# Nanobody variants against the hemin binding protein Hbp

The target is the hemin binding protein Hbp from Legionellaceae: MSLKTKLISFAAAMALTGSAFADESVCPKLSDIQAVGITMASQLAYNYYIGYAVNNYNTSSSWGFAIGPVEAESEEDTIDITNDILADLTSPGIPESGKDDDDLVCIYETGDPNLFAVAIKGYEEMSPMKFKRYIHK

The starting nanobody, numbered sequentially along its chain: EVQLVESGGGLVQPGGSLTLSCAASGFTDSIDGMAWYRQAPGKKRELVAGTSENGLTVYMDSVKGRFTISRDNAKNSVYLQMNSLRAEDTAVYYCAAYTIDDLGLQQYWGQGTLVTVSS

Structure prediction before any mutation:
């Protein structure tokens, strides 16, 4: 068996298992979330909002990602505030079992005990109510 | 009364190993997730490793292959096996626990244990 044949087989096997290397992280990469950014907002209570987005984030699933609660005057203001927060996040997400009908949730450390950043796996429709299960005042 | 108590920190030479332990007490429900964070002087606190109740794990890139997180759900304990230690691993290491109840996500922190990697 030639060395050339062995190298081709190893390279092909690594290429064929490339999805396994791409799937090492269960949670969306923070850099992929930051590349999409926050595009929507919803009001939780008087002057308290969440900023959120829906995207696959280079995974095989759709995710809803949200940051909150933030004090803001409007939904437009919320998007700006939460994008500033998102840009400063550095920690990878910690996978956890979702609650109610959610399969998986990922928790991203914000450095503020009153500020939450979460991604919900399998987010097919826009429903800010799902984020309220995890993000609270 | 919820408590997280870290142990196992100390002084170690480069290339050495340590095992950190964190025992959780006072939780009335199961703990959804546990993690180790670290903070070096003048740096932001950063996630080192985390694990879910069902054994999913996450590691920061710089510790992959050197550190292993493990969890004993019966003891409500989490461990961090640290091998091939480097000077840049010097930090206070904090245990964290996460619960998700009807009021939402809750996060709990230990007081920290110092790891010093120095010749």
């Amino acid at each position: 068996m030639s060395l050339k044949t062995k190298l081709i087989s190893f390279a092909a096997a690594m290429a064929l298992t490339g999805s396994a290397f791409a799937d090492e992280s269960v949670c969306p990469k923070l850099s992929d979330i930051q590349a999409v950014g926050i595009t929507m907002a919803s009001q939780l209570a008087y002057n308290y909002y969440i900023g959120y987005a829906v995207n696959n984030y280079n995974t095989s699933s759709s995710w809803g990602f949200a940051i909150g609660p933030v004090e803001a005057e409007s939904e437009e203001d919320t998007i700006d505030i939460t994008n500033d927060i998102l840009a400063d996040l550095t920690s990878p997400g910690i996978p956890e079992s979702g609650k109610d009908d959610d399969d998986l949730v990922c928790i991203y450390e914000t450095g503020d005990p009153n500020l939450f950043a979460v991604a919900i796996k399998g987010y097919e429709e826009m429903s800010p109510m799902k984020f309220k299960r995890y993000i609270h005042k | 009364e919820v408590q997280l108590v870290e142990s196992g920190g100390g002084l170690v030479q480069p290339g050495g190993s340590l095992t950190l332990s964190c025992a959780a007490s006072g939780f009335t429900d199961s703990i959804d997730g546990m993690a180790w964070y670290r903070q070096a002087p003048g740096k932001k606190r950063e996630l080192v490793a985390g694990t879910s109740e069902n054994g999913l794990t996450v590691y920061m890139d710089s510790v992959k292959g050197r550190f292993t997180i493990s969890r004993d759900n019966a003891k409500n304990s989490v461990y961090l096996q640290m091998n091939s230690l480097r000077a840049e691993d010097t930090a206070v290491y904090y245990c964290a626990a996460y619960t998700i109840d009807d009021l939402g996500l809750q996060q709990y922190w230990g007081q920290g244990t110092l790891v010093t990697v120095s010749s």

All structures and outcomes here come from computed predictions, not measurements.

Step 1. The binder's valine 58 goes to tyrosine and leucine 105 to valine. Val58 rests on target Ile94 and Pro95; Leu105 lies against target Ile107 and Phe116, its backbone hydrogen-bonding to Tyr134 and His136. Predicted affinity decreases sharply, so the start remains the best design so far. No reliable pose emerges; resizing two nonpolar contacts may spoil their fit.

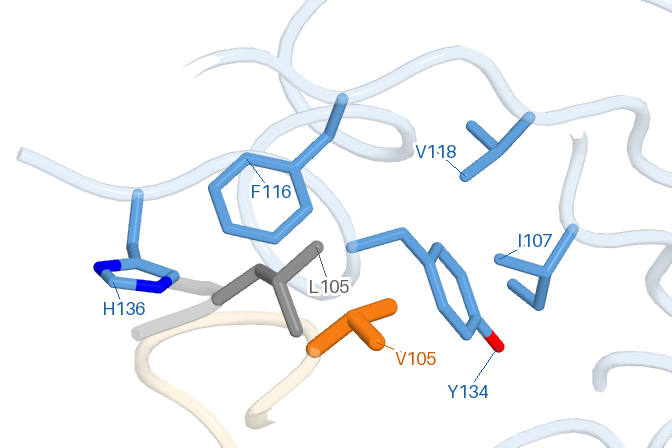
Leucine 105 to valine near target Ile107 and Phe116, with the old side chain gray, the new orange and target residues blue. Here and below, any dashes link polar atoms that lie close in one sampled model; the discussion ignores those that don't recur across predictions.

Step 2. The swaps are glycine 33 to asparagine and aspartate 101 to glycine, where backbone hydrogen bonds reach target Glu96 and Arg133, respectively. The pair is predicted to impair binding severely and is dropped. The binder cannot be placed with confidence. Asparagine may crowd its site, and glycine may loosen CDR3.

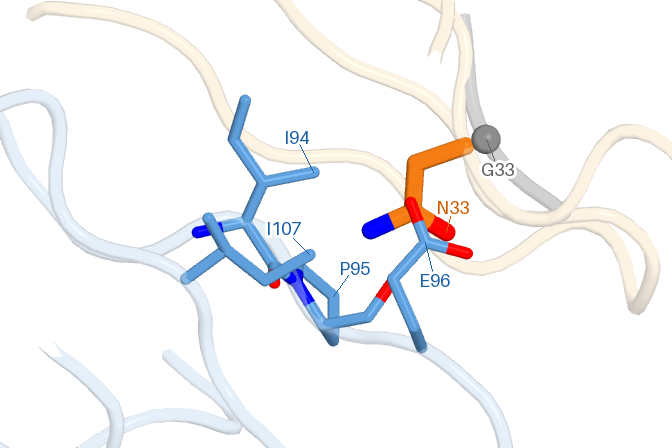
Glycine 33 to asparagine, overlaid on the earlier pose, near target Ile94 and Glu96.

Step 3. Aspartate 32, salt-bridged to target Lys99, changes to glutamate, and leucine 56, against target Val26 and Pro95, to methionine. The variant comes out far behind the start in the prediction. Its placement is uncertain, leaving no contacts to explain why such conservative swaps cost so much.

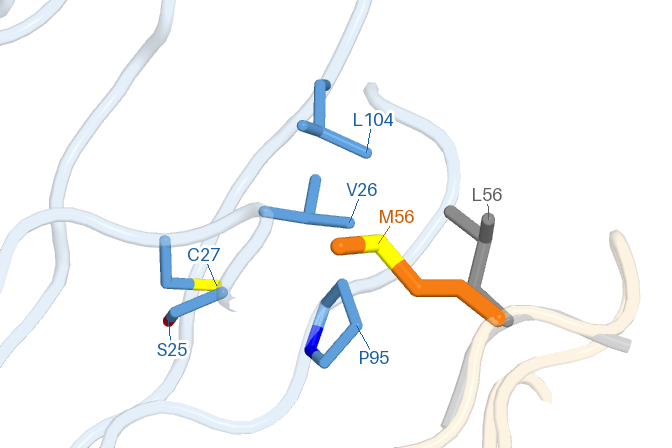
Leucine 56 to methionine, overlaid on the earlier pose, near target Val26 and Pro95.

Step 4. Isoleucine 100, which touches target Lys99 and Tyr134, goes to tyrosine, and leucine 105, on target Ile107 and Phe116, to phenylalanine. Predicted affinity falls far below that of the start. No dependable complex forms in the model; possibly a rigid ring fits poorly where Leu105 sat.

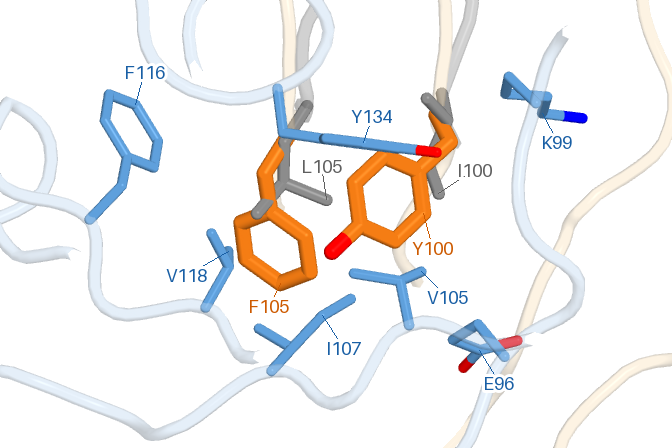
Isoleucine 100 to tyrosine and leucine 105 to phenylalanine, overlaid on the earlier pose, near target Lys99, Phe116 and Tyr134.

Step 5. Serine 52 changes to leucine and isoleucine 100 to arginine. Ser52 grazes target Pro95 and Glu96, while Ile100 meets target Lys99 and Tyr134. This is predicted to impair binding greatly, and neither swap stays. The pose is unresolved, though arginine could be repelled by target Lys99, and leucine may lack room.

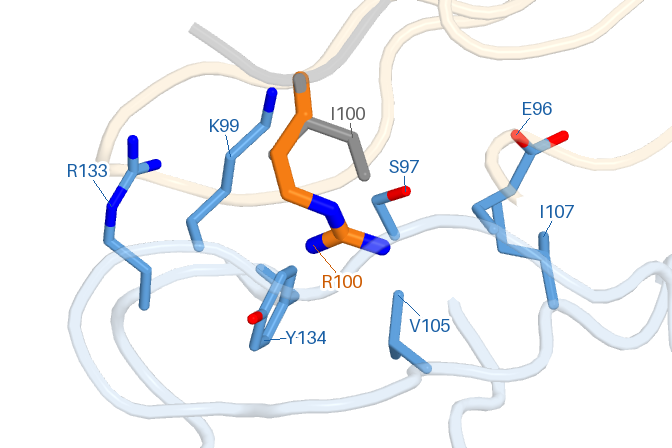
Isoleucine 100 to arginine, overlaid on the earlier pose, near target Lys99 and Tyr134.

Step 6. In CDR1, aspartate 32 goes to serine and glycine 33 to alanine. Asp32 pairs with target Lys99, and the Gly33 backbone bonds to target Glu96. Predicted affinity increases greatly, making this the best design so far. Ser32 hydrogen-bonds to target Glu96, and Ala33 makes only light contact. Binder Ile100 now also touches that glutamate, while Asp101 shifts its backbone bond from target Arg133 to Lys99. Removing a negative charge near target Glu96 may help, as may a stiffer loop.

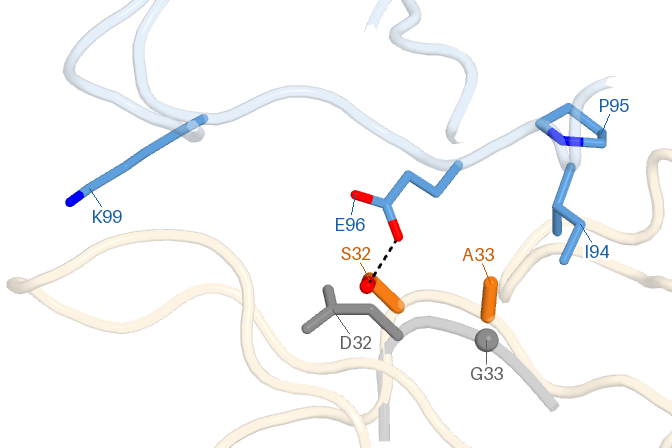
Aspartate 32 to serine and glycine 33 to alanine, beside target Glu96 and Lys99.

Step 7. Alanine 33, brushing target Ile94, Pro95 and Glu96, changes to aspartate, and leucine 105, against target Ile107, Phe116 and Tyr134, to threonine. The result comes out far behind step 6 in the prediction. No trustworthy pose remains. Aspartate may repel target Glu96, and threonine is probably too small and polar for the hydrophobic patch.

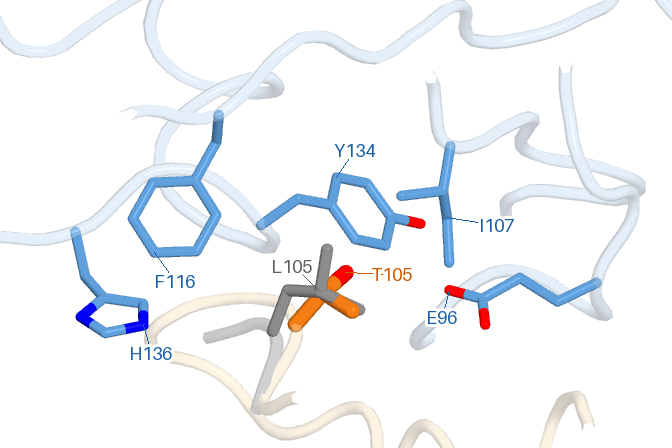
Leucine 105 to threonine, overlaid on the earlier pose, near target Ile107, Phe116 and Tyr134.

Step 8. Aspartate 101 goes to alanine and leucine 105 to tryptophan. Asp101 has a backbone bond to target Lys99; Leu105 adds bonds to target Tyr134 and His136 to its packing. Predicted affinity decreases steeply, and step 6 stands. Ala101 hardly reaches the lysine. Trp105 still touches target Ile107 and Phe116 but loses both bonds, and binder Gln106 loses its bond to target His136, suggesting that the large ring displaces the loop.

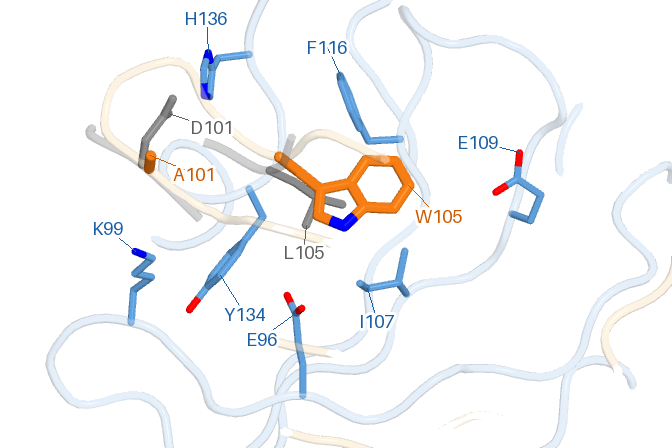
Leucine 105 to tryptophan and aspartate 101 to alanine, near target Lys99, Ile107 and Phe116.

Step 9. Isoleucine 100, on target Glu96, Lys99 and Tyr134, changes to tyrosine, and glutamine 107, hydrogen-bonded to target Glu109, to arginine. The pair is predicted to improve binding and is carried forward. Tyr100 keeps the packing and adds a hydrogen bond to target Glu96. Arg107 forms a salt bridge with target Glu109 and bonds to the backbone of Asp112 and Pro113. Its charge and multiple donors plausibly suit this acidic loop, though either swap could contribute.

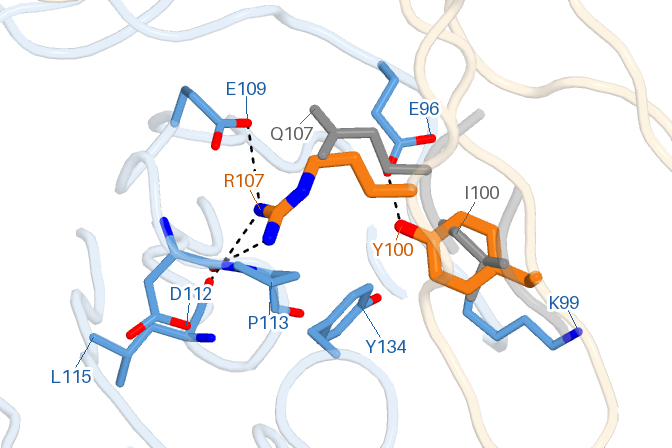
Isoleucine 100 to tyrosine and glutamine 107 to arginine, with target Glu96, Glu109, Asp112 and Pro113.

Step 10. Tyrosine 100, bonded to target Glu96, goes to leucine, and arginine 107, paired with target Glu109, to lysine. This comes out behind step 9 in the prediction. Lys107 keeps the salt bridge and finds other bonds along the target loop, but Leu100 leaves target Glu96, and binder Leu105 loses its bond to target His136. Shape may matter here as well as charge.

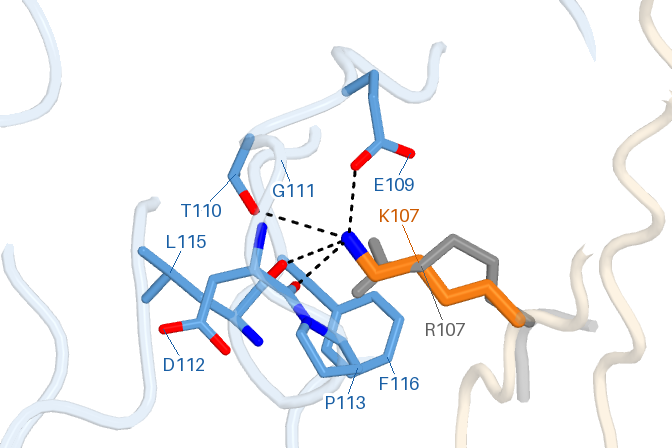
Arginine 107 to lysine, beside target Glu109, Thr110 and Asp112.

Step 11. Threonine 57 changes to lysine and glycine 104 to aspartate. The first skims target Pro95, the second target Arg133 and His136. Predicted affinity decreases, and both are discarded. Lys57 finds no lasting partner. Asp104 leans on target His136 while binder Leu105 loses target Phe116, so a side chain at 104 may disturb its neighbor's packing.

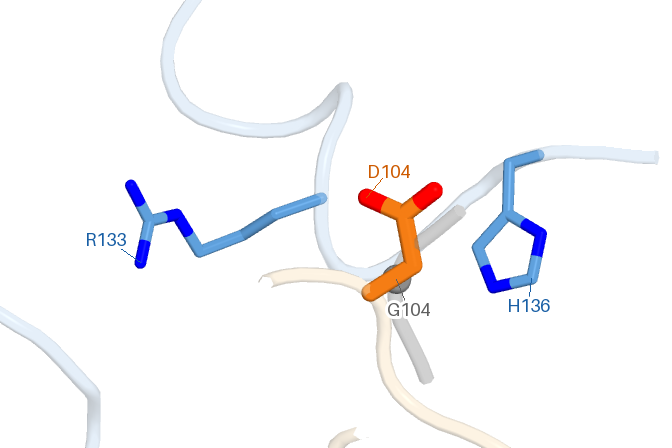
Glycine 104 to aspartate, near target Arg133 and His136.

Step 12. Alanine 33, lightly touching target Ile94 and Glu96, goes to proline, and valine 58, covering target Pro92, Ile94 and Pro95, to alanine. The swaps are predicted to impair binding relative to step 9. Pro33 gains packing on target Ile94, Glu96 and Ile107, but Ala58 scarcely reaches the surface. The lost hydrophobic cover may outweigh that gain.

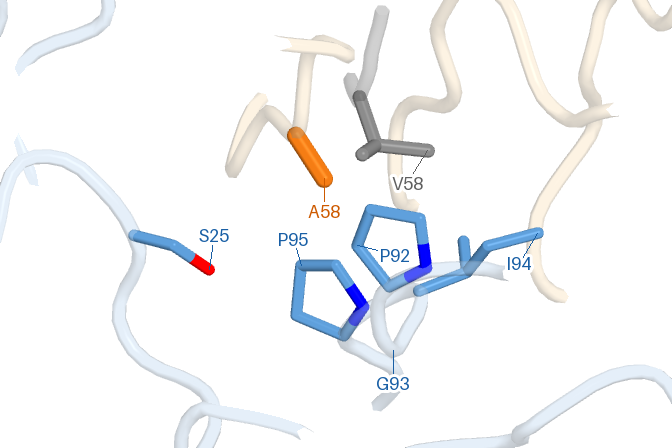
Valine 58 to alanine, over target Pro92, Ile94 and Pro95.

Step 13. Leucine 56, on target Pro95, changes to glutamate, and valine 58, on the same nonpolar stretch, to alanine. The variant comes out behind in the prediction, leaving step 9 the best design so far. Glu56 still touches target Pro95, while Ala58 again makes only glancing contact. The shortened side chain is a likely cause, though it is never tested alone.

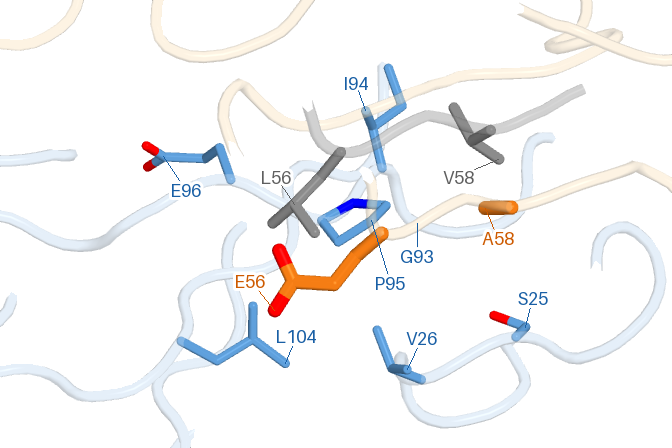
Valine 58 to alanine and leucine 56 to glutamate, near target Ile94 and Pro95.

Step 14. Alanine 33, close to target Ile94 and Glu96, goes to arginine, and tyrosine 98, against target Ile94 and Ile107, to phenylalanine. Predicted affinity decreases greatly, and neither swap is kept. The model settles on no convincing arrangement. Arginine may be too bulky for position 33, although the missing hydroxyl at 98 could also matter.

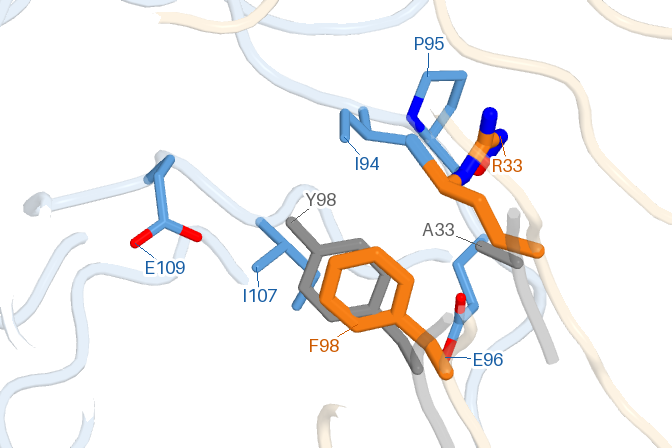
Alanine 33 to arginine and tyrosine 98 to phenylalanine, near target Ile94, Glu96 and Ile107.

Step 15. Glutamate 53, with no stable target contact, changes to arginine, and tyrosine 100, on target Glu96, Lys99 and Tyr134, back to isoleucine. This comes out ahead in the prediction and becomes the best design so far. Ile100 keeps target Lys99 and Tyr134 but gives up Glu96, which gains backbone hydrogen bonds from binder Arg53 and Ala33. Reversing the charge near that glutamate may help, although no salt bridge to it appears.

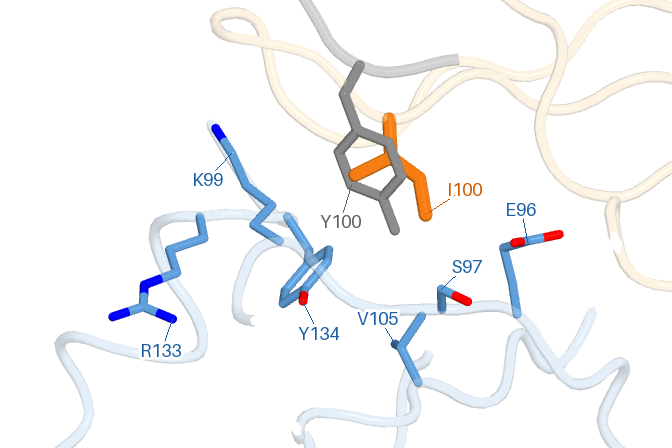
Tyrosine 100 to isoleucine, among target Glu96, Lys99 and Tyr134.

Step 16. Arginine 53, backbone-bonded to target Glu96, goes to leucine, as does arginine 107, which engages target Glu109, Asp112 and Phe116. The pair is predicted to impair binding severely, so step 15 stands. Neither leucine holds a contact, and binder Ala33 and Tyr98 lose their bonds to target Glu96 and Glu109, respectively. Nonpolar side chains seem poorly matched to these acidic sites.

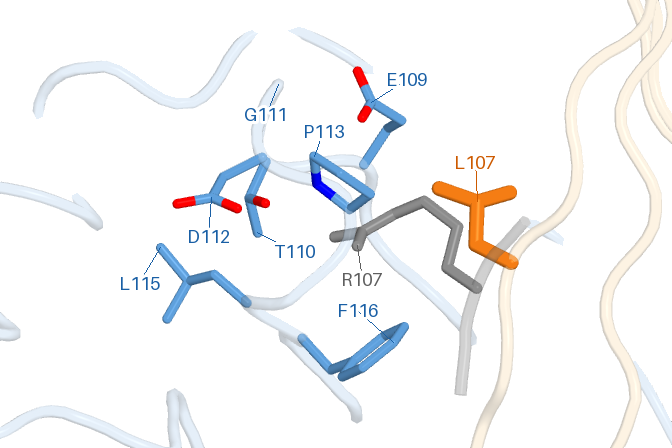
Arginine 107 to leucine, beside target Glu109, Asp112 and Phe116.

Step 17. Tyrosine 98 changes to histidine and aspartate 101 to glutamate. Tyr98 touches target Ile94 and Ile107 and bonds to Glu109; Asp101 has a backbone bond to target Lys99. Predicted affinity decreases relative to step 15. His98 bonds to target Glu96 but leaves Ile94 and Glu109, and Glu101 only grazes target Arg133. The smaller ring probably cannot span the same surface.

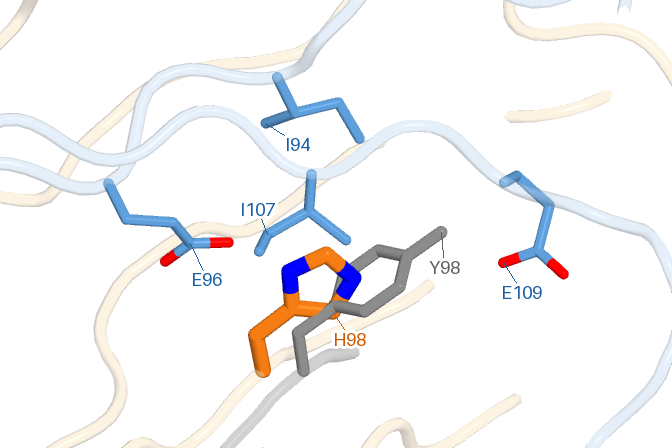
Tyrosine 98 to histidine, among target Ile94, Glu96, Ile107 and Glu109.

Step 18. Serine 52, against target Glu96, goes to isoleucine, and aspartate 101, bonded to target Lys99, to tryptophan. The variant comes out far behind step 15 in the prediction. Its binding mode is unclear; either larger, nonpolar side chain might crowd these charged residues.

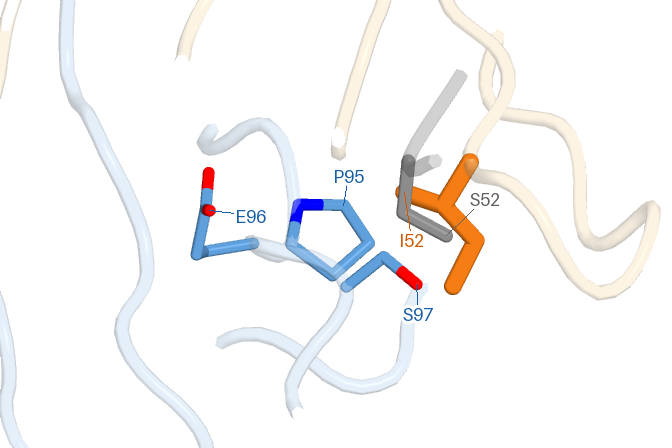
Serine 52 to isoleucine, near target Pro95, Glu96 and Ser97.

The best design overall comes from step 15, carries Ser32, Ala33, Arg53 and Arg107, and is far ahead of the start in the prediction: EVQLVESGGGLVQPGGSLTLSCAASGFTDSISAMAWYRQAPGKKRELVAGTSRNGLTVYMDSVKGRFTISRDNAKNSVYLQMNSLRAEDTAVYYCAAYTIDDLGLQRYWGQGTLVTVSS

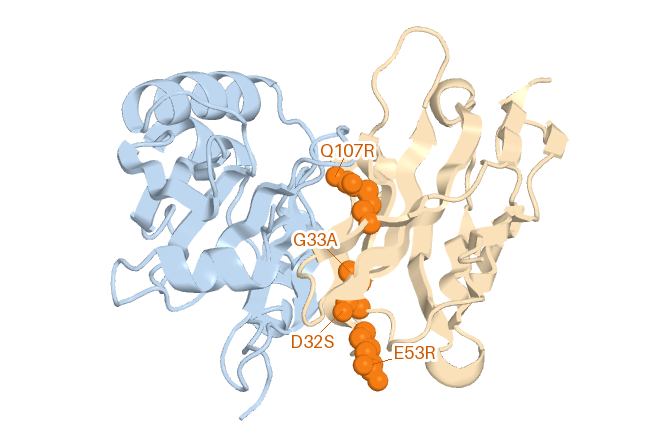
The final complex, with the target pale blue, the binder pale orange and side chains that differ from the start as orange spheres.

The predictions favor a binder that covers the target's nonpolar patches with closely fitting side chains. Binder Leu47 and Val58 lie over target Pro92 and Ile94, and binder Leu56 over Pro95. In CDR3, Tyr98 spans target Ile94, Ile107 and Glu109, while Leu105 sits on target Ile107, Phe116 and Tyr134. Position 100 accepts isoleucine or tyrosine. Around target Glu96, the favored binder residues are small and neutral at 32, 33 and 52, with arginine at 53. Facing the target's Glu109 loop, arginine at 107 supplies both charge and hydrogen bonds.

The predictions disfavor variants with bulk or charge at binder position 33, large nonpolar residues at 52, alanine at 58, or any tested replacement for Tyr98, Asp101 or Leu105. Because every step pairs two swaps, these preferences for single positions remain inferences.